Biochemist: The target is a Uma2 family endonuclease from Cyanophyceae, possibly just one domain of it.

Target sequence: MSGGSEEHNCIVGNIYASLLAHLRGSECQIFSADMKVKISLAENDSDFFYYPDVMVTCDPQDTEKYYKSYPCLIVEVLSLSTKDIDKQEKLLNYQSLESLQEYVLVSKTGMKVAIYRRLEVGCWSGEILGKEDCLKLNSVGLTLTMTDIYDEVLIG

Starting minibinder sequence: MSEEKERRAEESFEVVRDLFIERLGDDLSEEELRIFSQLANFLRTEVLFFEDISPSEIVETFARMLRRSSGRVNPFIDRLIEVAEDILSE

Modelled complex:
Amino acid sequence: MSGGSEEHNCIVGNIYASLLAHLRGSECQIFSADMKVKISLAENDSDFFYYPDVMVTCDPQDTEKYYKSYPCLIVEVLSLSTKDIDKQEKLLNYQSLESLQEYVLVSKTGMKVAIYRRLEVGCWSGEILGKEDCLKLNSVGLTLTMTDIYDEVLIG
Amino acid sequence: MSEEKERRAEESFEVVRDLFIERLGDDLSEEELRIFSQLANFLRTEVLFFEDISPSEIVETFARMLRRSSGRVNPFIDRLIEVAEDILSE
Repeated sequence: MSGGSEEHNCIVGNIYASLLAHLRGSECQIFSADMKVKISLAENDSDFFYYPDVMVTCDPQDTEKYYKSYPCLIVEVLSLSTKDIDKQEKLLNYQSLESLQEYVLVSKTGMKVAIYRRLEVGCWSGEILGKEDCLKLNSVGLTLTMTDIYDEVLIG
Repeated sequence: MSEEKERRAEESFEVVRDLFIERLGDDLSEEELRIFSQLANFLRTEVLFFEDISPSEIVETFARMLRRSSGRVNPFIDRLIEVAEDILSE
């Protein structure tokens, strides 16, 4: 198990701080790093637990103290290398969360963000965002600039 | 730099997309075209974000995605799985 890098920590912190400020006073809860998401796959009766870098749940049914089941937004901060292909299984498991409206991949090695949005028919759309783009988080009604995300992070 | 890697990733995606178009033919319904377009958009996003994925790895990833969708979407998904498996067997 490797620890988080300085870049990873800063990016997570930047996103968390912006979301926390935005969600203050709302019914939504935001968590970083140390709160589990529980994913149950009906097909093989398996429960999976992951620790998203950032997650938001706005569901009043999400009352468990040691894990959440109904996030609407998940953010993962990743490197771009092919070694992150093993993490694709985790991301596919996130797609099984019926509550999840958006999940976001943020590169810690370049100003690149992918956002995936749930479509009404159960499909997902995807979009690649570069340094001239903004991240619109429709699930929570917040737009983040690349400067918001990468503030004080040295890329490259 | 990053633009060159992005271009290579785009080319790898295009190879895979063209292979699927070739195998699917030109008789797709409006709904099938919409489904394929949505899935292709999702796959393109994956390929561009990770950049360092070969065409065969792209097909394998797509097949895995499709198998998770099976049973919740019309039988076009099953057809796409068959195409992916055919491509991988070559």

Structural biologist: All the structures here are modeled, and every verdict on binding is a prediction drawn from them, not a measurement.

Biochemist: The first trial is F42V/E46V, both in the binder's second helix. What happens?

Structural biologist: It is predicted to weaken binding, so the starting sequence stays as the working design. Binder F42 lies against target Q95, Y116 and W124, whereas the smaller valine reaches L91 and Y116. At 46, valine meets target I85 and Q88 but cannot make glutamate's side-chain hydrogen bond to Y116. Binder T45 also loses its hydrogen bond to the target's G126 backbone. Either substitution could be responsible.

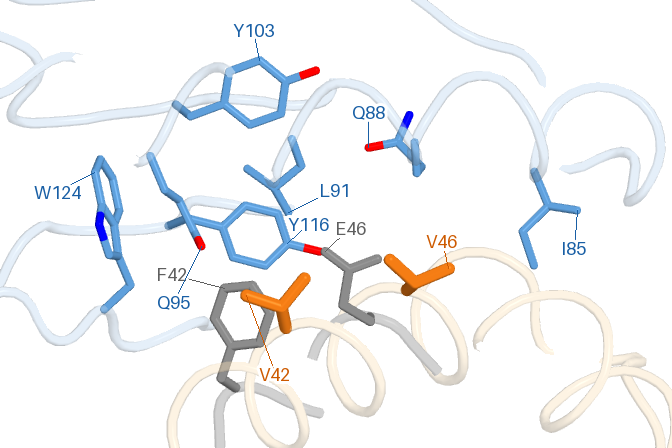
F42V/E46V near target Q88, Y116 and W124, with old side chains in gray, new ones in orange and target residues in blue. The close-ups each come from a single predicted structure, whose polar contacts are dashed; the text counts only contacts that most of the models share.

Biochemist: What about F42M/F49L, in the same helix?

Structural biologist: That gives a large predicted loss. Methionine retains the target contacts of F42 and adds S125. The bigger change is at binder 49, where phenylalanine fills a mostly hydrophobic pocket including target L78, L80, L105, V106, A114 and I128. Leucine keeps L80, A114 and I128 but loses the stretch from L105 to S107, among others. I suspect an underfilled pocket, though the pair doesn't isolate it.

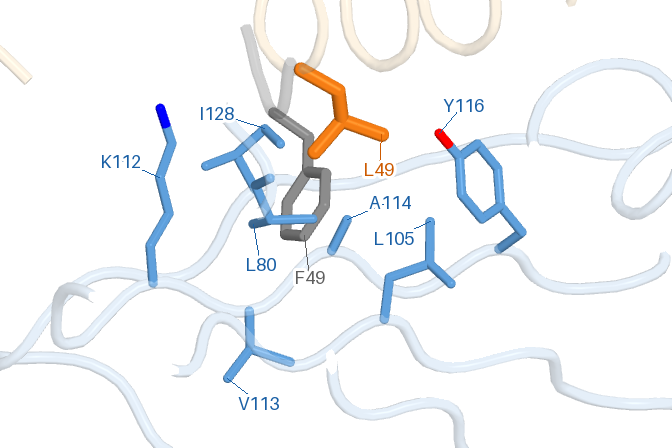
F49L among target L80, L105, A114 and I128.

Biochemist: How does T45V fare, with a methyl in place of the hydroxyl?

Structural biologist: It ranks worse. Valine has nearly threonine's shape and still rests on target Y116, G126, E127 and I128. What goes is the hydrogen bond to the G126 backbone, along with binder E46's backbone bond to Y116. The hydroxyl probably matters because it satisfies a polar backbone group on the target strand.

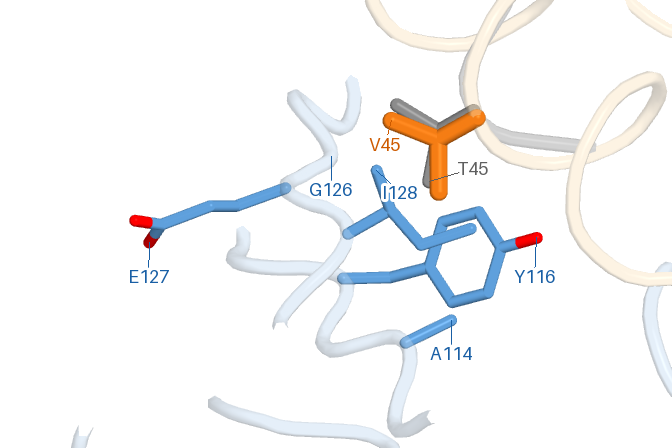
T45V beside target Y116, G126, E127 and I128.

Biochemist: And E46D/L48K, further along that helix?

Structural biologist: The result is a poorer predicted binder. Aspartate preserves the hydrogen bonds to target Y116 but, being a carbon shorter, no longer packs against it. Lysine at 48 keeps leucine's backbone bond to target K112 and its contact with I128, while bringing a positive charge to a hydrophobic neighbor. Lost packing or misplaced charge could each explain the outcome.

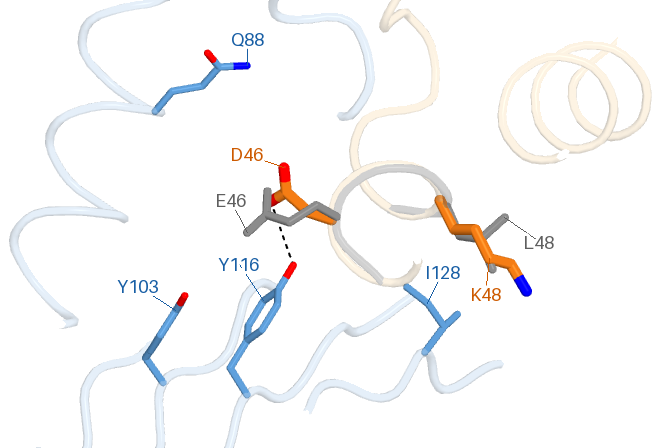
E46D/L48K with target Q88, Y116 and I128.

Biochemist: What does Q38S do, earlier in the helix?

Structural biologist: It is predicted to bind more weakly. Glutamine is long enough to lean on target L119, while serine only grazes C123 and W124. Elsewhere, binder E46 loses its side-chain bond to target Y116, and binder R68 its packing on L92. Reach seems useful at this end of the interface.

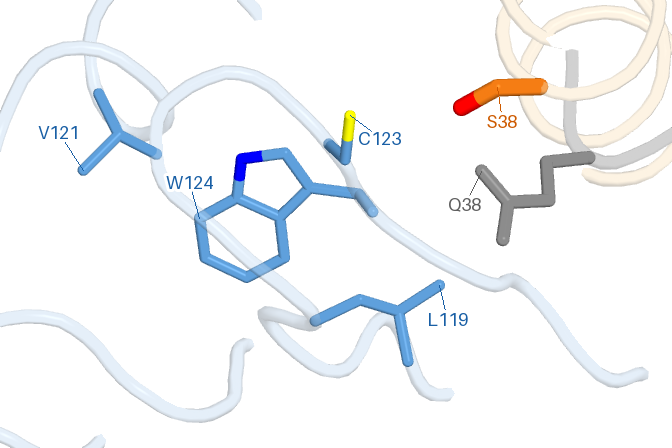
Q38S near target L119, C123 and W124.

Biochemist: How about E46A/I53A, with the second substitution in the loop after the helix?

Structural biologist: Another predicted loss. Alanine at 46 holds only the backbone hydrogen bond to target Y116, giving up the side-chain bond and packing. Binder 53 has no lasting target contact as either residue. That points toward 46, although I53A could affect the binder's own structure.

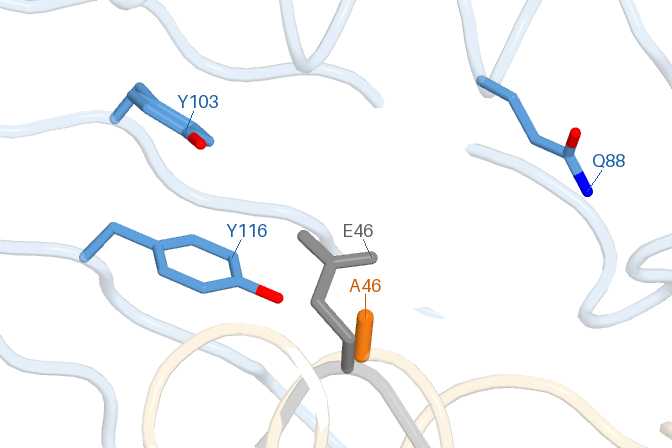
E46A near target Q88, Y103 and Y116.

Biochemist: Then I53L/R64L, in that loop and the third helix?

Structural biologist: Predicted binding is essentially unchanged, and the pair is not kept. Binder 53 still makes no steady contact, and leucine at 64 sits against target L92 as arginine did, suggesting that a hydrocarbon surface is enough there. Binder E46 also loses its side-chain bond to target Y116 without a net penalty, so that bond alone may not be decisive.

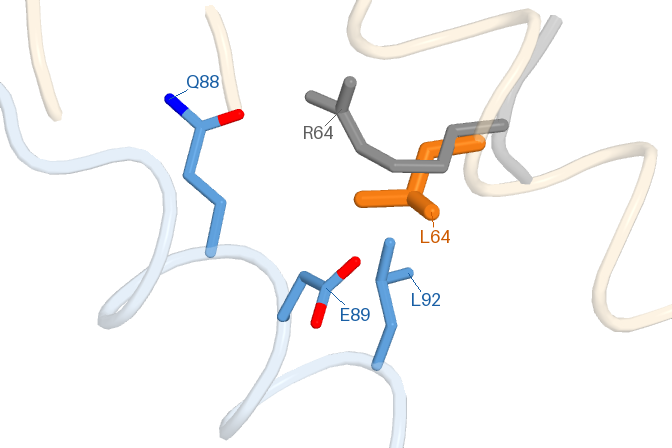
R64L beside target Q88, E89 and L92.

Biochemist: What comes of reversing a charge with E46R?

Structural biologist: It is predicted to weaken binding. Arginine keeps the backbone bond to target Y116, but its side chain lies against Q88 and neither bonds to nor packs on the tyrosine. Binder I53 picks up target T82, which is not enough to compensate. Since this substitution comes alone, it shows that glutamate is preferred to arginine here, perhaps for both size and charge.

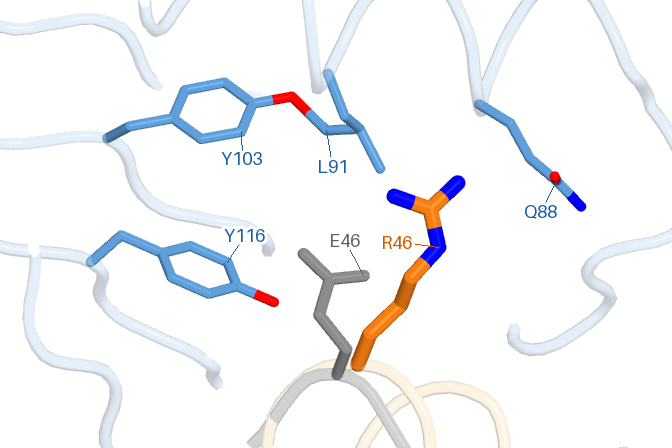
E46R among target Q88, L91, Y103 and Y116.

Biochemist: Where does D52V/G71V land, with both positions in binder loops?

Structural biologist: It brings a predicted gain and becomes the working design. Neither original residue has a steady target contact. V52 just brushes target T82, and V71 brushes V121, G122 and C123, while binder T45 loses its packing on I128. Such faint contacts don't explain the gain. Removing a charge or restricting a flexible loop might help, but neither substitution can be credited alone.

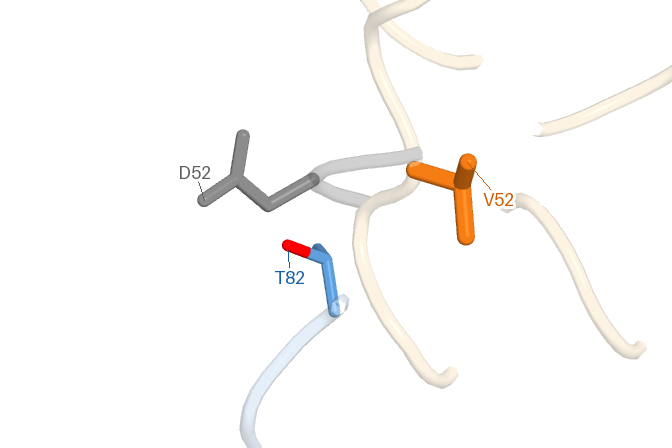
D52V near target T82.

Biochemist: On that background, what does F50S do at the end of the second helix?

Structural biologist: It ranks far worse. Binder F50 covers target L78, L91 and L105, a hydrophobic patch well suited to an aromatic ring. Serine abandons all that for a hydrogen bond to K87, and binder R68 also loses its salt bridge with target E89. One polar contact appears a poor exchange for burying those leucines.

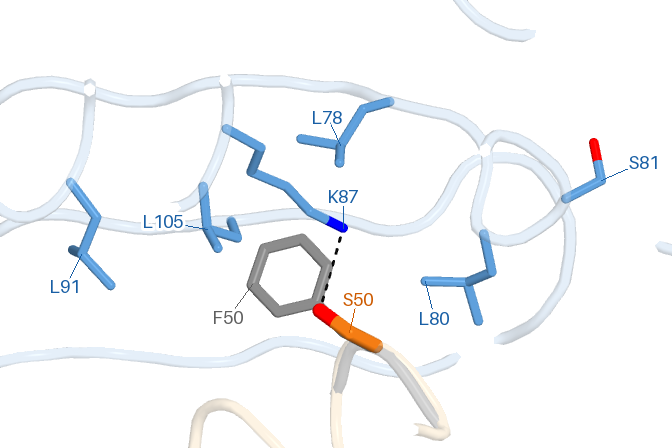
F50S with target L78, K87, L91 and L105.

Biochemist: And F49Y/T61Q, in the second and third helices?

Structural biologist: That design is predicted to bind more weakly. Tyrosine keeps much of the pocket packing at 49 and hydrogen-bonds to the backbone at target L78, V106 and S107. However, it loses packing on V106 and V113 and the backbone bond to K112, and binder F50 comes off L78. Position 61 merely skims target Q88 either way. The extra hydroxyl may crowd the pocket, though T61Q could contribute.

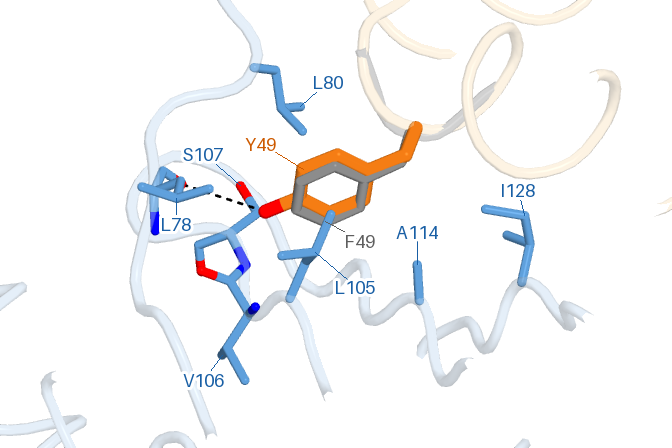
F49Y among target L78, L105, V106 and S107.

Biochemist: What about E51K, just past the second helix?

Structural biologist: It makes a poorer predicted binder. Binder E51 forms a salt bridge with target K112, whereas lysine carries the same charge as that partner and only glances off L80 and K83. Binder L48 also loses its backbone bond to K112. Binder E6 takes up a salt bridge with K112 instead, but this apparently does not replace the local pairing.

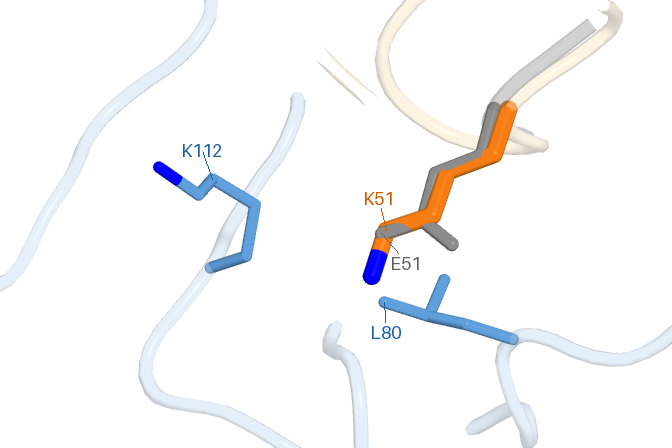
E51K near target L80 and K112.

Biochemist: How does R44F do, back in the second helix?

Structural biologist: The prediction is a loss. Binder R44 has only marginal contact with target I128, and phenylalanine finds no stable partner, while binder T45 regains its packing on I128. The contacts don't account for this result. An exposed position may simply suit a charged residue better than a hydrophobic ring.

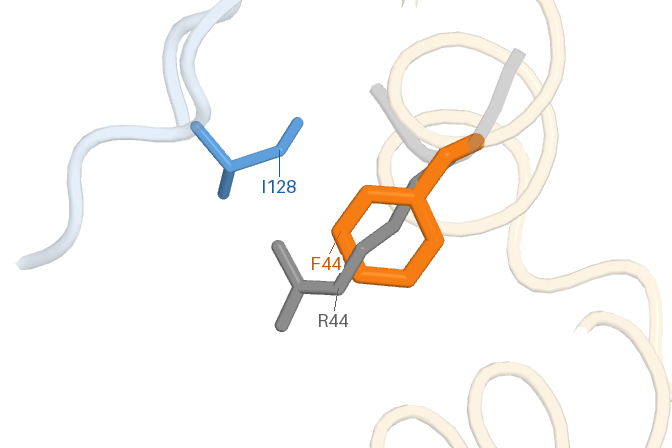
R44F near target I128.

Biochemist: And the same ring one turn along, L48F?

Structural biologist: That is predicted to weaken binding greatly. Phenylalanine keeps the backbone bond to target K112 and the contact with I128, and even adds packing on K112. But the binder shifts on the target, and its T45 loses hydrogen bonds to the G126 and E127 backbone, plus packing on G126. The bulkier side chain probably levers the helix away from that strand.

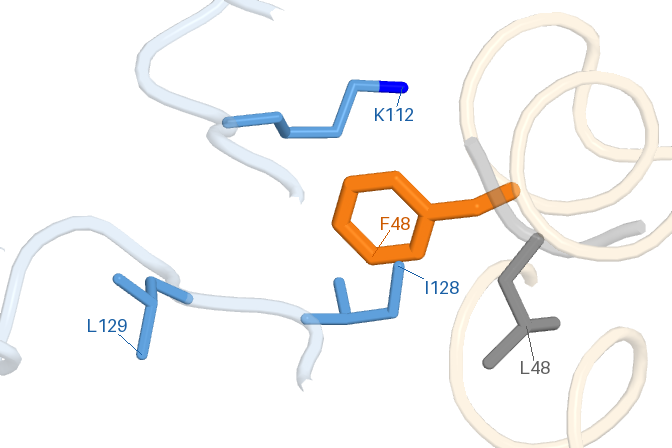
L48F beside target K112, I128 and L129.

Biochemist: What is the outcome for N41Y/F49A?

Structural biologist: It ranks far worse, and the model cannot place the binder with confidence, so I can't describe new contacts. In the working design, binder N41 hydrogen-bonds to the target's G126 backbone and F49 fills the pocket around L80, L105 and A114. Alanine would leave that pocket largely empty, and tyrosine may be too big for asparagine's role. Their separate effects are unknown.

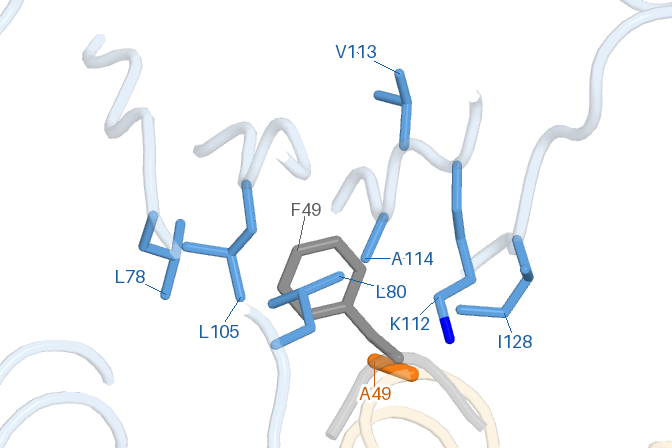
F49A with target L80, L105, A114 and I128.

Biochemist: What about R68Q, in the third helix?

Structural biologist: It ranks about level with the working design and is not carried forward. Binder R68 makes a salt bridge with target E89, hydrogen-bonds to N93 and rests on L92. Glutamine keeps only the L92 contact. The polar pairs seem to add little, perhaps because water competes for them.

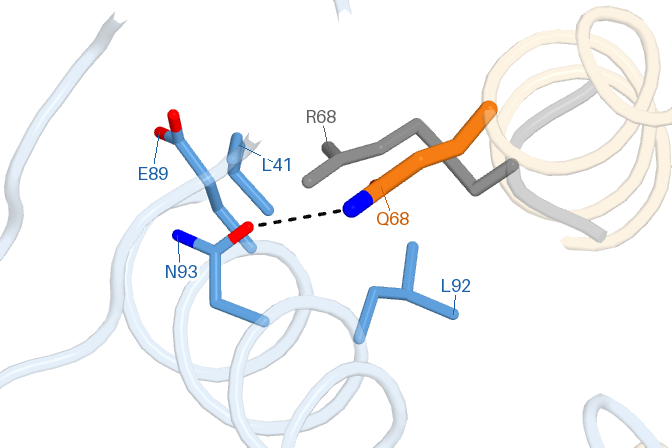
R68Q near target E89, L92 and N93.

Biochemist: How does F42Q fare in the second helix?

Structural biologist: It is predicted to strengthen binding, and it joins the working design. Glutamine gives up phenylalanine's packing on target Q95 and Y116, but stays against W124 and hydrogen-bonds to its backbone. Binder F50 gains contact with target K87, T61 a backbone bond to Q88, and R64 contact with I85. The amide may help by satisfying the strand's backbone, which valine and methionine side chains cannot do, and by letting the binder settle against the target helix.

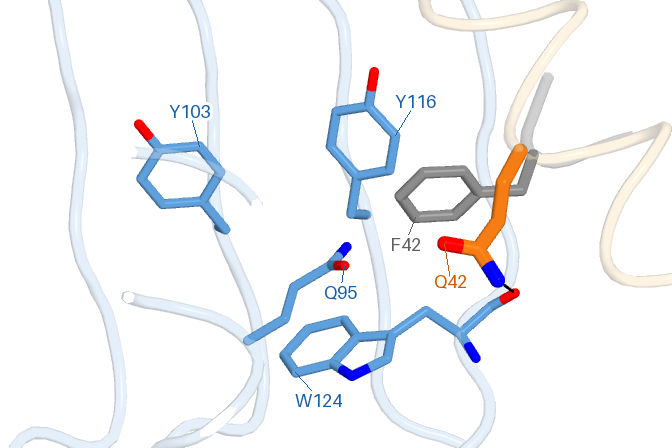
F42Q among target Q95, Y116 and W124.

Biochemist: And S89A, in the binder's fourth helix?

Structural biologist: Predicted binding hardly moves, so the serine stays. Neither residue makes steady contact with the target, which fits a position away from the interface.

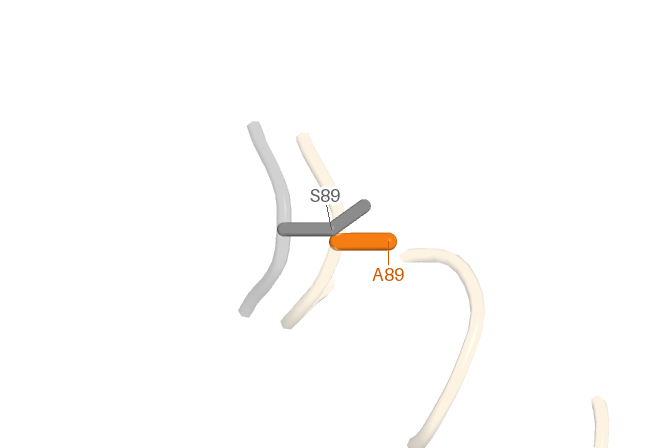
S89A, with no target residue close enough to be drawn.

Biochemist: Which design comes out best overall?

Structural biologist: The one carrying F42Q/D52V/G71V. It ranks better than the start, and its interface is modeled with confidence.

Final sequence: MSEEKERRAEESFEVVRDLFIERLGDDLSEEELRIFSQLANQLRTEVLFFEVISPSEIVETFARMLRRSSVRVNPFIDRLIEVAEDILSE

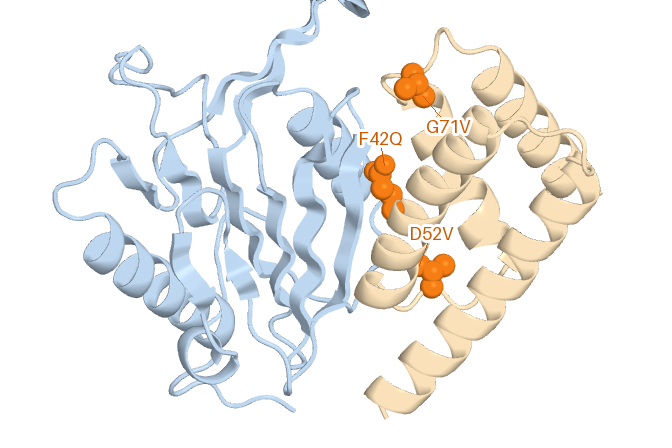
The final complex, with the target in pale blue, the binder in pale orange and the side chains that differ from the start as orange spheres.

Biochemist: So what does this target want from a binder?

Structural biologist: The predictions favor an interface carried by the binder's second helix. Phenylalanines at 49 and 50 cover the hydrophobic surface around target L78, L80 and L105, with leucine at 48 against I128. Polar side chains follow the target's strand backbone, with Q42 bonding to W124, and T45 and N41 to G126, although N41 is never changed alone.

They also favor an acid at binder 51 for target K112, a side chain with glutamine's reach at 38, and glutamate at 46, whose side chain bonds to target Q88 in the final model. Valines at 52 and 71 are favored as a pair, for unclear reasons. Binder 64 and 68 appear tolerant, at least when packing on target L92 is preserved.

The changes to avoid, by these predictions, are shrinking either phenylalanine, removing the hydroxyl at 45, reversing the charge at 46 or 51, and putting an aromatic ring at 44 or 48. Adding a hydroxyl at 49 also looks unfavorable, though that evidence comes from a paired substitution.